# Side-chain changes in a nanobody against a Bacillota beta helix protein

The target is a right handed beta helix domain-containing protein from Bacillota.

Target sequence, possibly a single domain: MAVINVTPQMDITALIASNNVNEGDILLLEEGIYFQAVNVSKNYIRIIAKGPGVILYGKGTLSAAFTLSDVTGVAIEGIKIRHYSNNGILIESGSGNRIIDNKINNMISDGIAVVSSSGNLVWKK

Starting nanobody, numbered sequentially: QVQLVESGGGLVQAGGSLRLSCAASGSSFRFSLAGWYRQAPGKQRELVAAITRGGRTYYADSVKGRFTLSRDNAKNTVYLQMNSLKPEDTAVYYCNVETGDDYWGQGTQVTVSS

Computed backbone of the complex, before any changes:
Amino acid sequence: MAVINVTPQMDITALIASNNVNEGDILLLEEGIYFQAVNVSKNYIRIIAKGPGVILYGKGTLSAAFTLSDVTGVAIEGIKIRHYSNNGILIESGSGNRIIDNKINNMISDGIAVVSSSGNLVWKK
Amino acid sequence: QVQLVESGGGLVQAGGSLRLSCAASGSSFRFSLAGWYRQAPGKQRELVAAITRGGRTYYADSVKGRFTLSRDNAKNTVYLQMNSLKPEDTAVYYCNVETGDDYWGQGTQVTVSS
């Protein structure tokens, strides 16, 4: 288990997919505004806001802040998610994911969408 | 609790200019991000321009070079200078401010006649 500090300039999707991130690792997001749509491609990754100033911002054009497709045991915690066009967080297949203490305000769609998935925990958004 | 008051909208001929203002009232908060969205009838609300606390700006492609977003941090006010207006800029313009919570103004109508 490693703790990896992430800055707004780092491509989180690519970082998760890289050999630098292993299952069980923690991505600790530094405060700042992230203009990204993040695809989570590994199980047991924890993505945690370092402080209250971590914002993922969709600009009304990006579809979802986080997409968890066919992954298990992923945690998304303490993040502000703003203005994505479809979802703040999309969980699509997989199981046992945890969505904890996020604040989501989007343009038109649900904050969290769960499709063909079970055993997920959504707590305090 | 933050309230946003938009002003400066109205009717203008194509090629004209308008300046929108959005003043925040209530508790004194430093915003981390502020900007303007617009919504034309039957369309989704879309980003026009945004500015971060650090001054980084973002503009929709359709308004780049014509619109300028600025702010006065002392007055908790953001401005949208809209030049070379076109009929397709006709919409309700909404101020949006992020302070830790997401706040929206009531909207101000901008109508650009040909």
């Amino acid at each position: 288990m490693a703790v990896i500090n992430v800055t707004p300039q780092m491509d989180i999707t690519a970082l998760i997919a890289s050999n630098n991130v292993n299952e069980g690792d923690i991505l600790l997001l530094e405060e700042g505004i992230y203009f990204q749509a993040v695809n989570v491609s590994k199980n047991y990754i924890r993505i945690i806001a370092k402080g209250p100033g971590v914002i993922l911002y969709g600009k009304g054009t990006l579809s979802a802040a986080f997409t968890l497709s066919d992954v298990t045991g992923v945690a998304i915690e303490g993040i502000k998610i703003r203005h994505y066009s479809n979802n703040g967080i999309l969980i699509e297949s997989g199981s046992g994911n945890r969505i904890i203490d996020n604040k989501i305000n989007n343009m038109i769609s649900d904050g969290i969408a769960v499709v063909s998935s079970s055993g997920n925990l959504v707590w305090k958004k | 609790q933050v309230q946003l008051v938009e002003s400066g909208g109205g009717l203008v001929q194509a090629g004209g200019s308008l300046r929108l203002s959005c003043a925040a009232s209530g508790s004194s908060f430093r915003f981390s991000l502020a900007g303007w969205y617009r919504q034309a009838p039957g369309k989704q609300r879309e980003l026009v321009a945004a500015i971060t606390r650090g001054g980084r700006t973002y503009y929709a492609d359709s308004v780049k070079g014509r619109f300028t977003l600025s702010r006065d941090n002392a007055k908790n006010t953001v401005y949208l200078q809209m030049n070379s207006l076109k009929p397709e800029d006709t919409a309700v313009y909404y101020c949006n401010v992020e302070t830790g919570d997401d706040y929206w103004g009531q909207g101000t109508q901008v109508t650009v006649s040909s």

All structures and changes in binding described here are computed predictions rather than measurements.

## Phe31→Ile + Tyr58→His

Phe31→Ile + Tyr58→His ranks better than the starting nanobody and becomes the baseline. In CDR2, Tyr58 lies against the target's Phe35 and Lys59, whereas the smaller histidine keeps only Phe35. Position 31, in CDR1, has no steady target contact before or after. The backbone of binder Gly100 gains a hydrogen bond to target Arg82, which may help, but neither change can be credited alone.

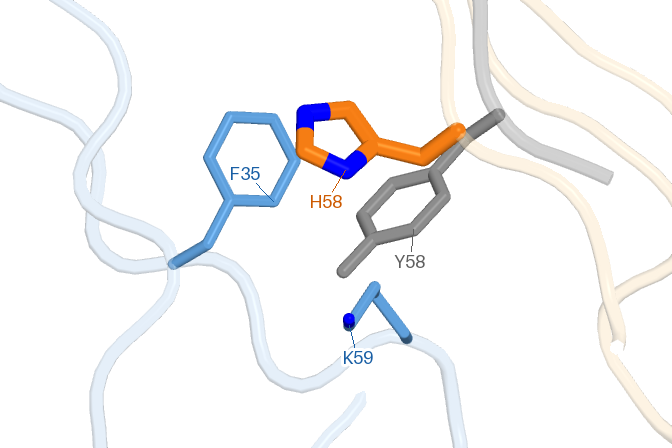
Tyr58→His, with the old side chain in gray, the new in orange, and target Phe35 and Lys59 in blue. Here and below, any dashes link polar atoms that lie close in one sampled model; the discussion ignores those that don't recur across predictions.

## His58→Tyr + Asp102→Gln

With His58→Tyr + Asp102→Gln, the design ranks far worse. In the baseline, Asp102 of CDR3 sits against target Arg82, His83 and Asn105 and hydrogen-bonds to His83; the variant cannot be placed reliably. Since the starting design accommodates Tyr58, losing the negative charge beside Arg82 is the likelier cause.

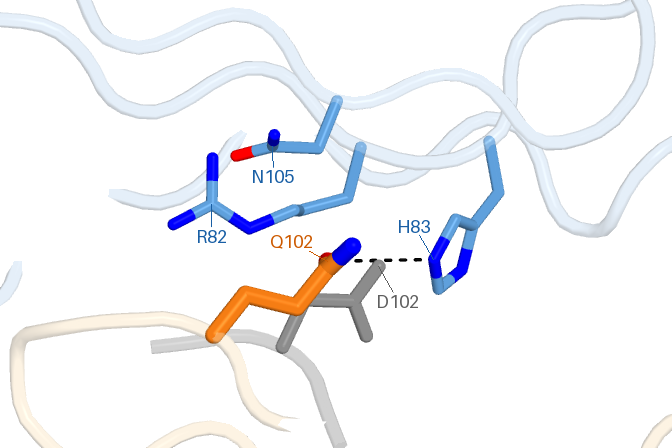
Asp102→Gln beside target Arg82, His83 and Asn105.

## Asp101→Gln + Asp102→Thr

Asp101→Gln + Asp102→Thr also ranks far worse. Two CDR3 acids become neutral, and no dependable complex emerges. Asp101 only grazes target Arg82, so suspicion again falls on the more engaged Asp102.

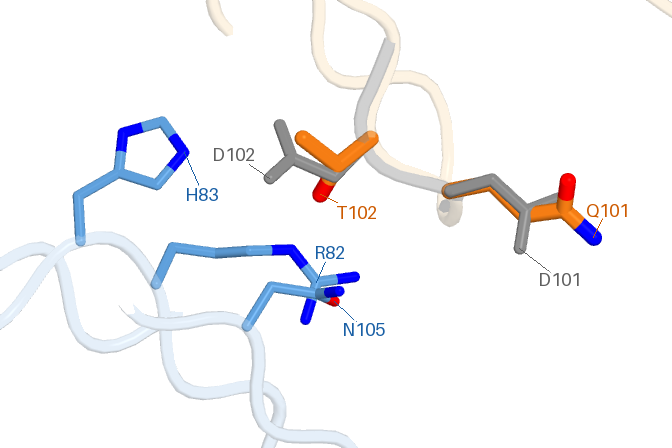
Asp101→Gln + Asp102→Thr laid onto the baseline pose, with target Arg82, His83 and Asn105.

## Ser32→Phe + Glu98→Tyr

The step Ser32→Phe + Glu98→Tyr ranks far worse than the baseline. Ser32 in CDR1 brushes target Ile33 and Ile55, while Glu98 in CDR3 rests on Ile55 and forms a salt bridge with target Arg82. The variant's placement is uncertain. Tyrosine cannot preserve the charge pair, and either new ring might crowd the interface.

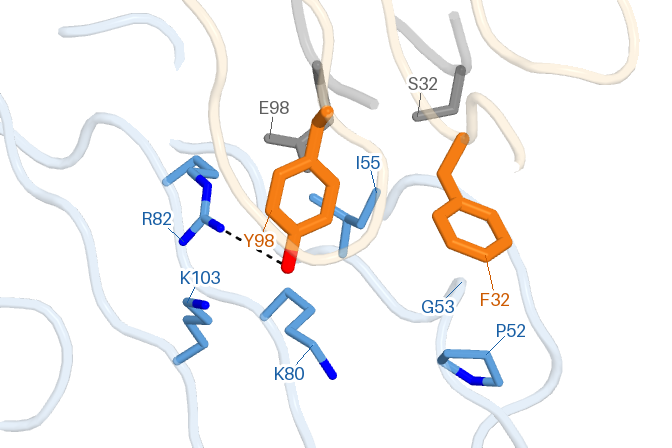
Ser32→Phe + Glu98→Tyr near target Ile55, Lys80 and Arg82.

## Ser32→Leu + Gly54→Asp

Ser32→Leu + Gly54→Asp ranks better, and both changes are carried forward. Leu32 keeps light contact with target Ile33 and Ile55 and also reaches Gly53, a nonpolar patch that plausibly suits leucine. Position 54 in CDR2 makes no lasting contact in either form. Elsewhere, binder Leu33 gains packing against target Phe35, and binder Asn96 a hydrogen bond to target Tyr57, so the benefit may be partly indirect.

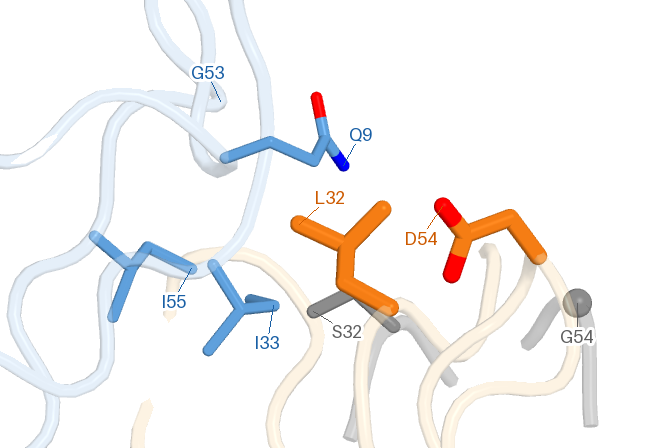
Ser32→Leu + Gly54→Asp with target Gln9, Ile33, Gly53 and Ile55.

## Glu98→Trp + Asp102→Thr

A far worse ranking follows Glu98→Trp + Asp102→Thr. These changes remove both the acid paired with target Arg82 and the acid hydrogen-bonded to target His83, leaving no trustworthy model of the complex. Lost charge complementarity is a reasonable explanation, though tryptophan's bulk may contribute.

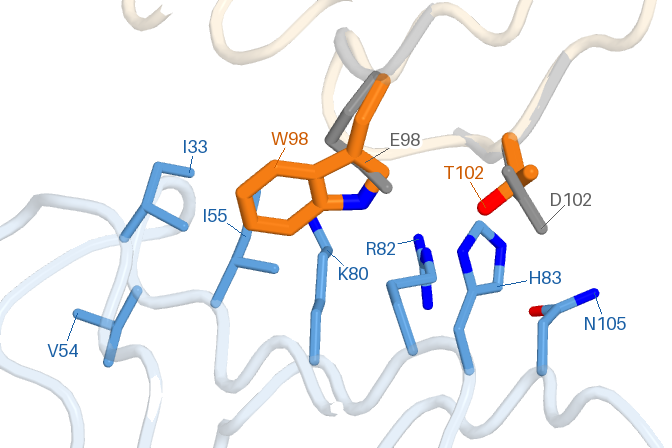
Glu98→Trp + Asp102→Thr laid onto the baseline pose, near target Ile55, Arg82, His83 and Asn105.

## Leu33→Phe + Asp102→His

The variant carrying Leu33→Phe + Asp102→His ranks far worse. Its orientation on the target is unresolved. Leu33 of CDR1 nestles among target Ile33, Phe35 and Tyr57 in the baseline, where phenylalanine may not fit, but losing the acid at binder position 102 could be enough on its own.

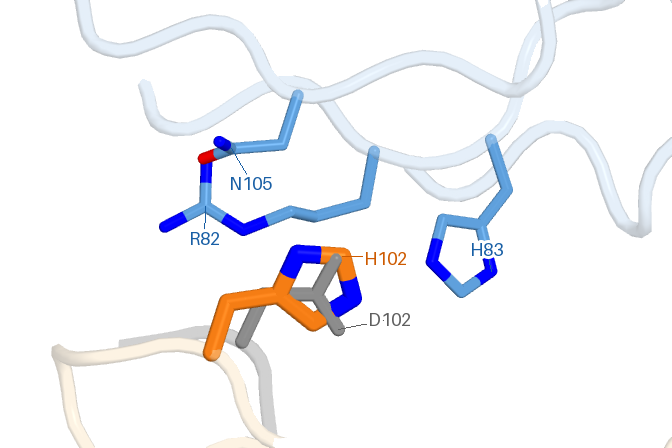
Asp102→His beside target Arg82, His83 and Asn105.

## Arg56→Met + Glu98→Asp

Arg56→Met + Glu98→Asp ranks about the same, so the baseline stands. Met56 in CDR2 gives up arginine's glancing contacts with target Pro8, Gln9, Ile33 and Phe35. The shorter Asp98 leaves target Ile55 but retains the Arg82 salt bridge, suggesting that charge matters more than length here.

Other shifts may offset one another. Binder Ala50 meets target Tyr57 and binder Asp101 forms a salt bridge with target Lys103, while binder Leu33 and Asn96 lose their respective contacts with target Phe35 and Tyr57.

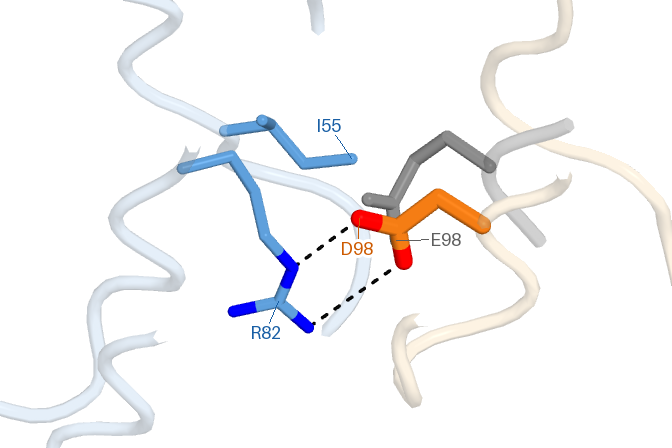
Glu98→Asp with target Ile55 and Arg82.

## Asn96→Phe + Gly100→Leu

After Asn96→Phe + Gly100→Leu, the nanobody ranks far worse. These CDR3 positions hydrogen-bond to target Tyr57 and Arg82 in the baseline, and the variant finds no convincing arrangement. Phenylalanine lacks asparagine's polar amide, and leucine may disfavor the backbone shape through which Gly100 reaches Arg82.

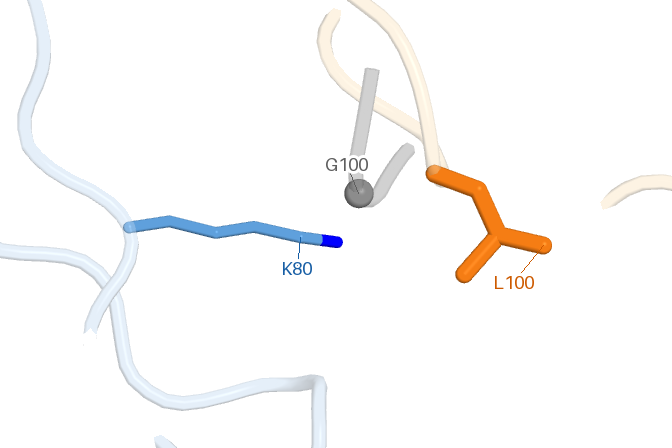
Gly100→Leu near target Lys80.

## Asn96→Lys + Asp102→Gly

Asn96→Lys + Asp102→Gly likewise ranks far worse. The binder's hydrogen-bond partners for target Tyr57 and His83 at these positions are replaced, and the new contacts cannot be assigned. CDR3 becomes more positive, which probably suits the surface around target Arg82 poorly.

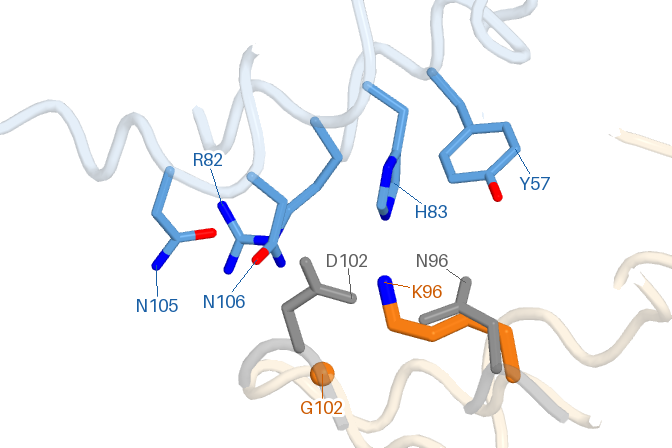
Asn96→Lys + Asp102→Gly near target Tyr57, Arg82, His83 and Asn105.

## Arg56→Trp + Gly100→Asp

Combining Arg56→Trp + Gly100→Asp gives a design that ranks far worse. Trp56 lies against target Phe35 and Lys59, more engaged than arginine, but binder Leu33, Thr52 and His58 all lose their packing on Phe35. The backbone hydrogen bond from position 100 moves from target Arg82 to Lys80, which also bonds to the backbone of binder Thr99. The new contacts appear to come at the expense of a better arrangement.

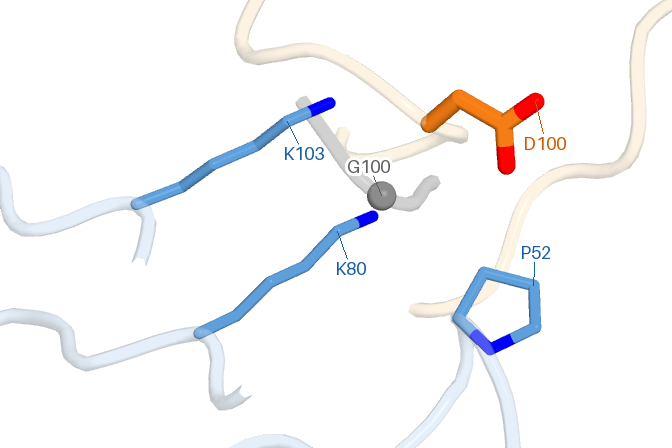
Gly100→Asp with target Pro52, Lys80 and Lys103.

## Glu98→Asp + Asp102→Glu

Glu98→Asp + Asp102→Glu ranks better and sets a new baseline. Both charges survive. Asp98 keeps the contact with target Ile55 and the Arg82 salt bridge, while Glu102 stops packing against Arg82 but retains target Asn105 and His83, including the hydrogen bond.

Binder Ala50 gains contact with target Tyr57 as binder Asn96 loses its bond there, and binder Leu33 and His58 leave target Phe35. These contacts do not clearly explain the gain. Asp98 brought no improvement alongside Met56, which hints at a role for Glu102 without isolating it.

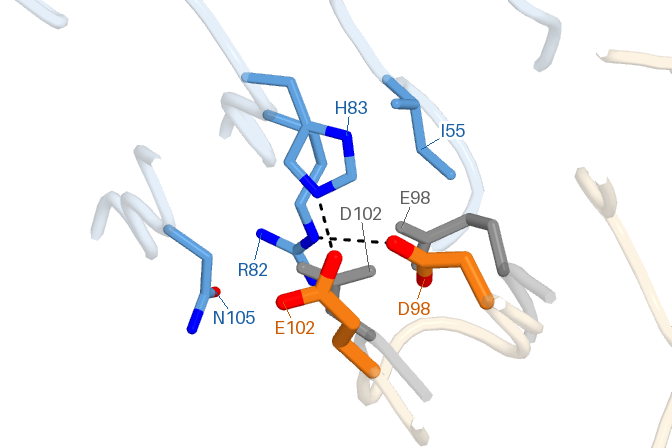
Glu98→Asp + Asp102→Glu with target Ile55, Arg82, His83 and Asn105.

## Leu32→Ser + His58→Tyr

Restoring two starting residues, Leu32→Ser + His58→Tyr, ranks far worse. In the baseline, Leu32 now leans on target Ile55 and His58 on target Lys59; the variant has no reliable placement. Serine would offer Ile55 little nonpolar surface, although the starting design tolerates both restored residues, so their effect seems to depend on context.

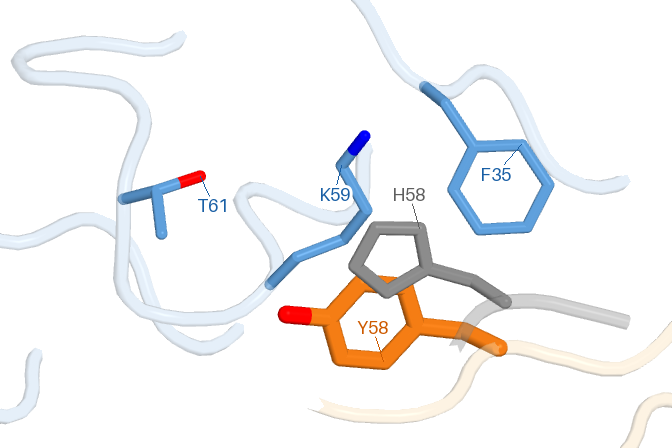
His58→Tyr near target Phe35, Lys59 and Thr61.

## His58→Tyr + Glu102→Asp

His58→Tyr + Glu102→Asp ranks worse. Tyrosine touches target Lys59 as histidine does. Asp102 keeps the hydrogen bond to target His83 and the contact with Asn105, but its packing shifts from His83 to Arg82. Glutamate's longer reach may fit better, though the two changes cannot be separated.

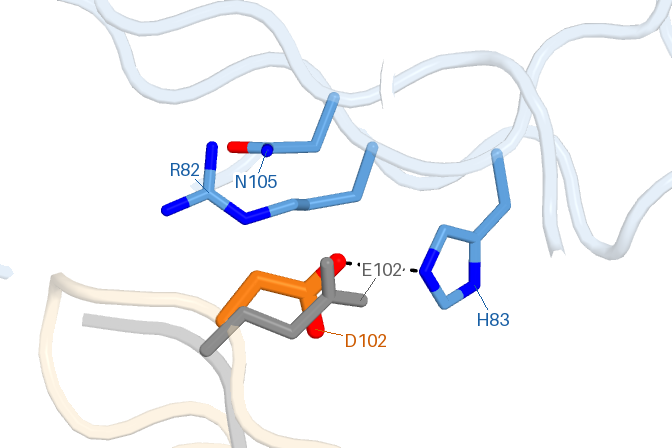
Glu102→Asp beside target Arg82, His83 and Asn105.

## Asn96→Gln + Glu102→Asn

With Asn96→Gln + Glu102→Asn, the ranking is far worse. Neutral Asn102 hydrogen-bonds to target Asn106 in place of glutamate's contacts with His83 and Asn105. Binder position 96 also shifts its faint contact from His83 to Asn106, and binder Leu33 loses target Ile33. A polar amide appears to be a poor substitute for the acid.

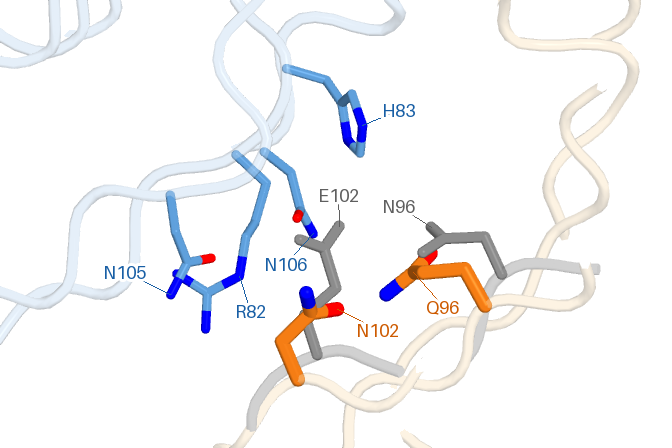
Asn96→Gln + Glu102→Asn with target Arg82, His83, Asn105 and Asn106.

## Asp98→Arg + Gly100→His

Asp98→Arg + Gly100→His ranks far worse. Both original residues engage target Arg82, through a salt bridge and a backbone hydrogen bond respectively, and the variant yields no credible complex. Arginine would be expected to repel Arg82, while histidine may constrain the loop.

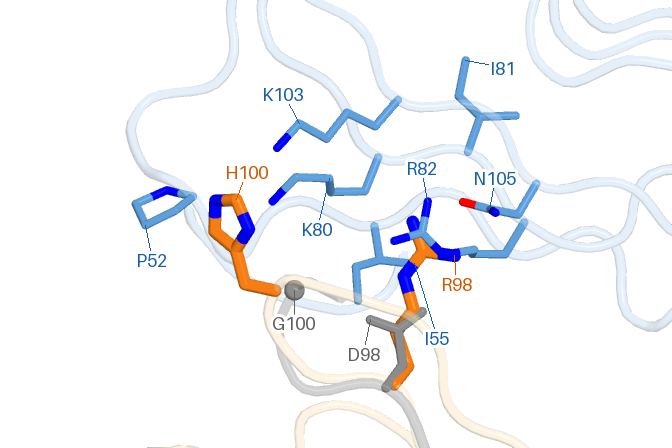
Asp98→Arg + Gly100→His laid onto the baseline pose, near target Ile55, Lys80, Arg82 and Lys103.

## The resulting design and what the target favors

The best design carries Phe31→Ile + Ser32→Leu + Gly54→Asp + Tyr58→His + Glu98→Asp + Asp102→Glu. It ranks far better than the start, and its interface is predicted with moderate confidence.

Final sequence: QVQLVESGGGLVQAGGSLRLSCAASGSSFRILLAGWYRQAPGKQRELVAAITRDGRTHYADSVKGRFTLSRDNAKNTVYLQMNSLKPEDTAVYYCNVDTGDEYWGQGTQVTVSS

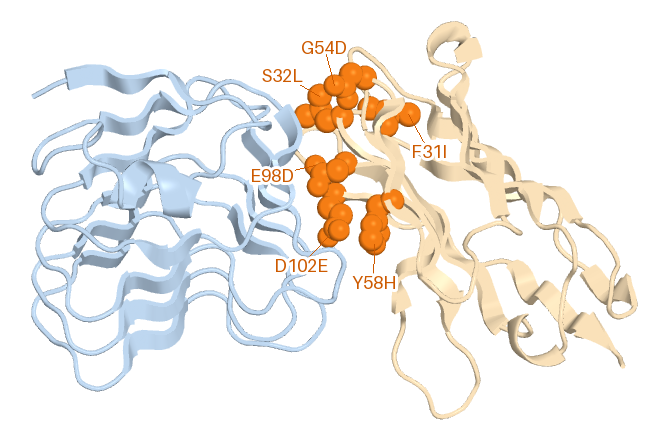
The final complex, with the target in pale blue, the binder in pale orange and side chains that differ from the start as orange spheres.

The predictions favor an acidic CDR3 facing target Arg82 and His83: an acid at position 98 for the salt bridge and another at 102 for the hydrogen bond, with Asp98 and Glu102 the best pairing tried. Between them, they favor Gly100, whose backbone bonds to Arg82.

They also favor modestly sized side chains, the binder's Leu32, Leu33, Ala50 and Thr52, over the target's hydrophobic Ile33, Phe35, Ile55 and Tyr57. Binder His58 meets target Lys59, and binder Arg56 bonds to the backbone of target Ile33. Framework residues, never varied, complete the modelled interface: Tyr37 hydrogen-bonds to target Tyr57 and His83, Trp104 covers target His83 and Met107, and Arg45 and Leu47 touch target Met107 and Lys59 respectively.

The predictions disfavor neutral or positive residues at 98 or 102, replacement of Gly100, and larger residues at 96. Designs with new aromatic rings at 32, 33 or 56 also fare poorly. Because every step pairs two changes, these preferences remain inferences, best supported for the two acids.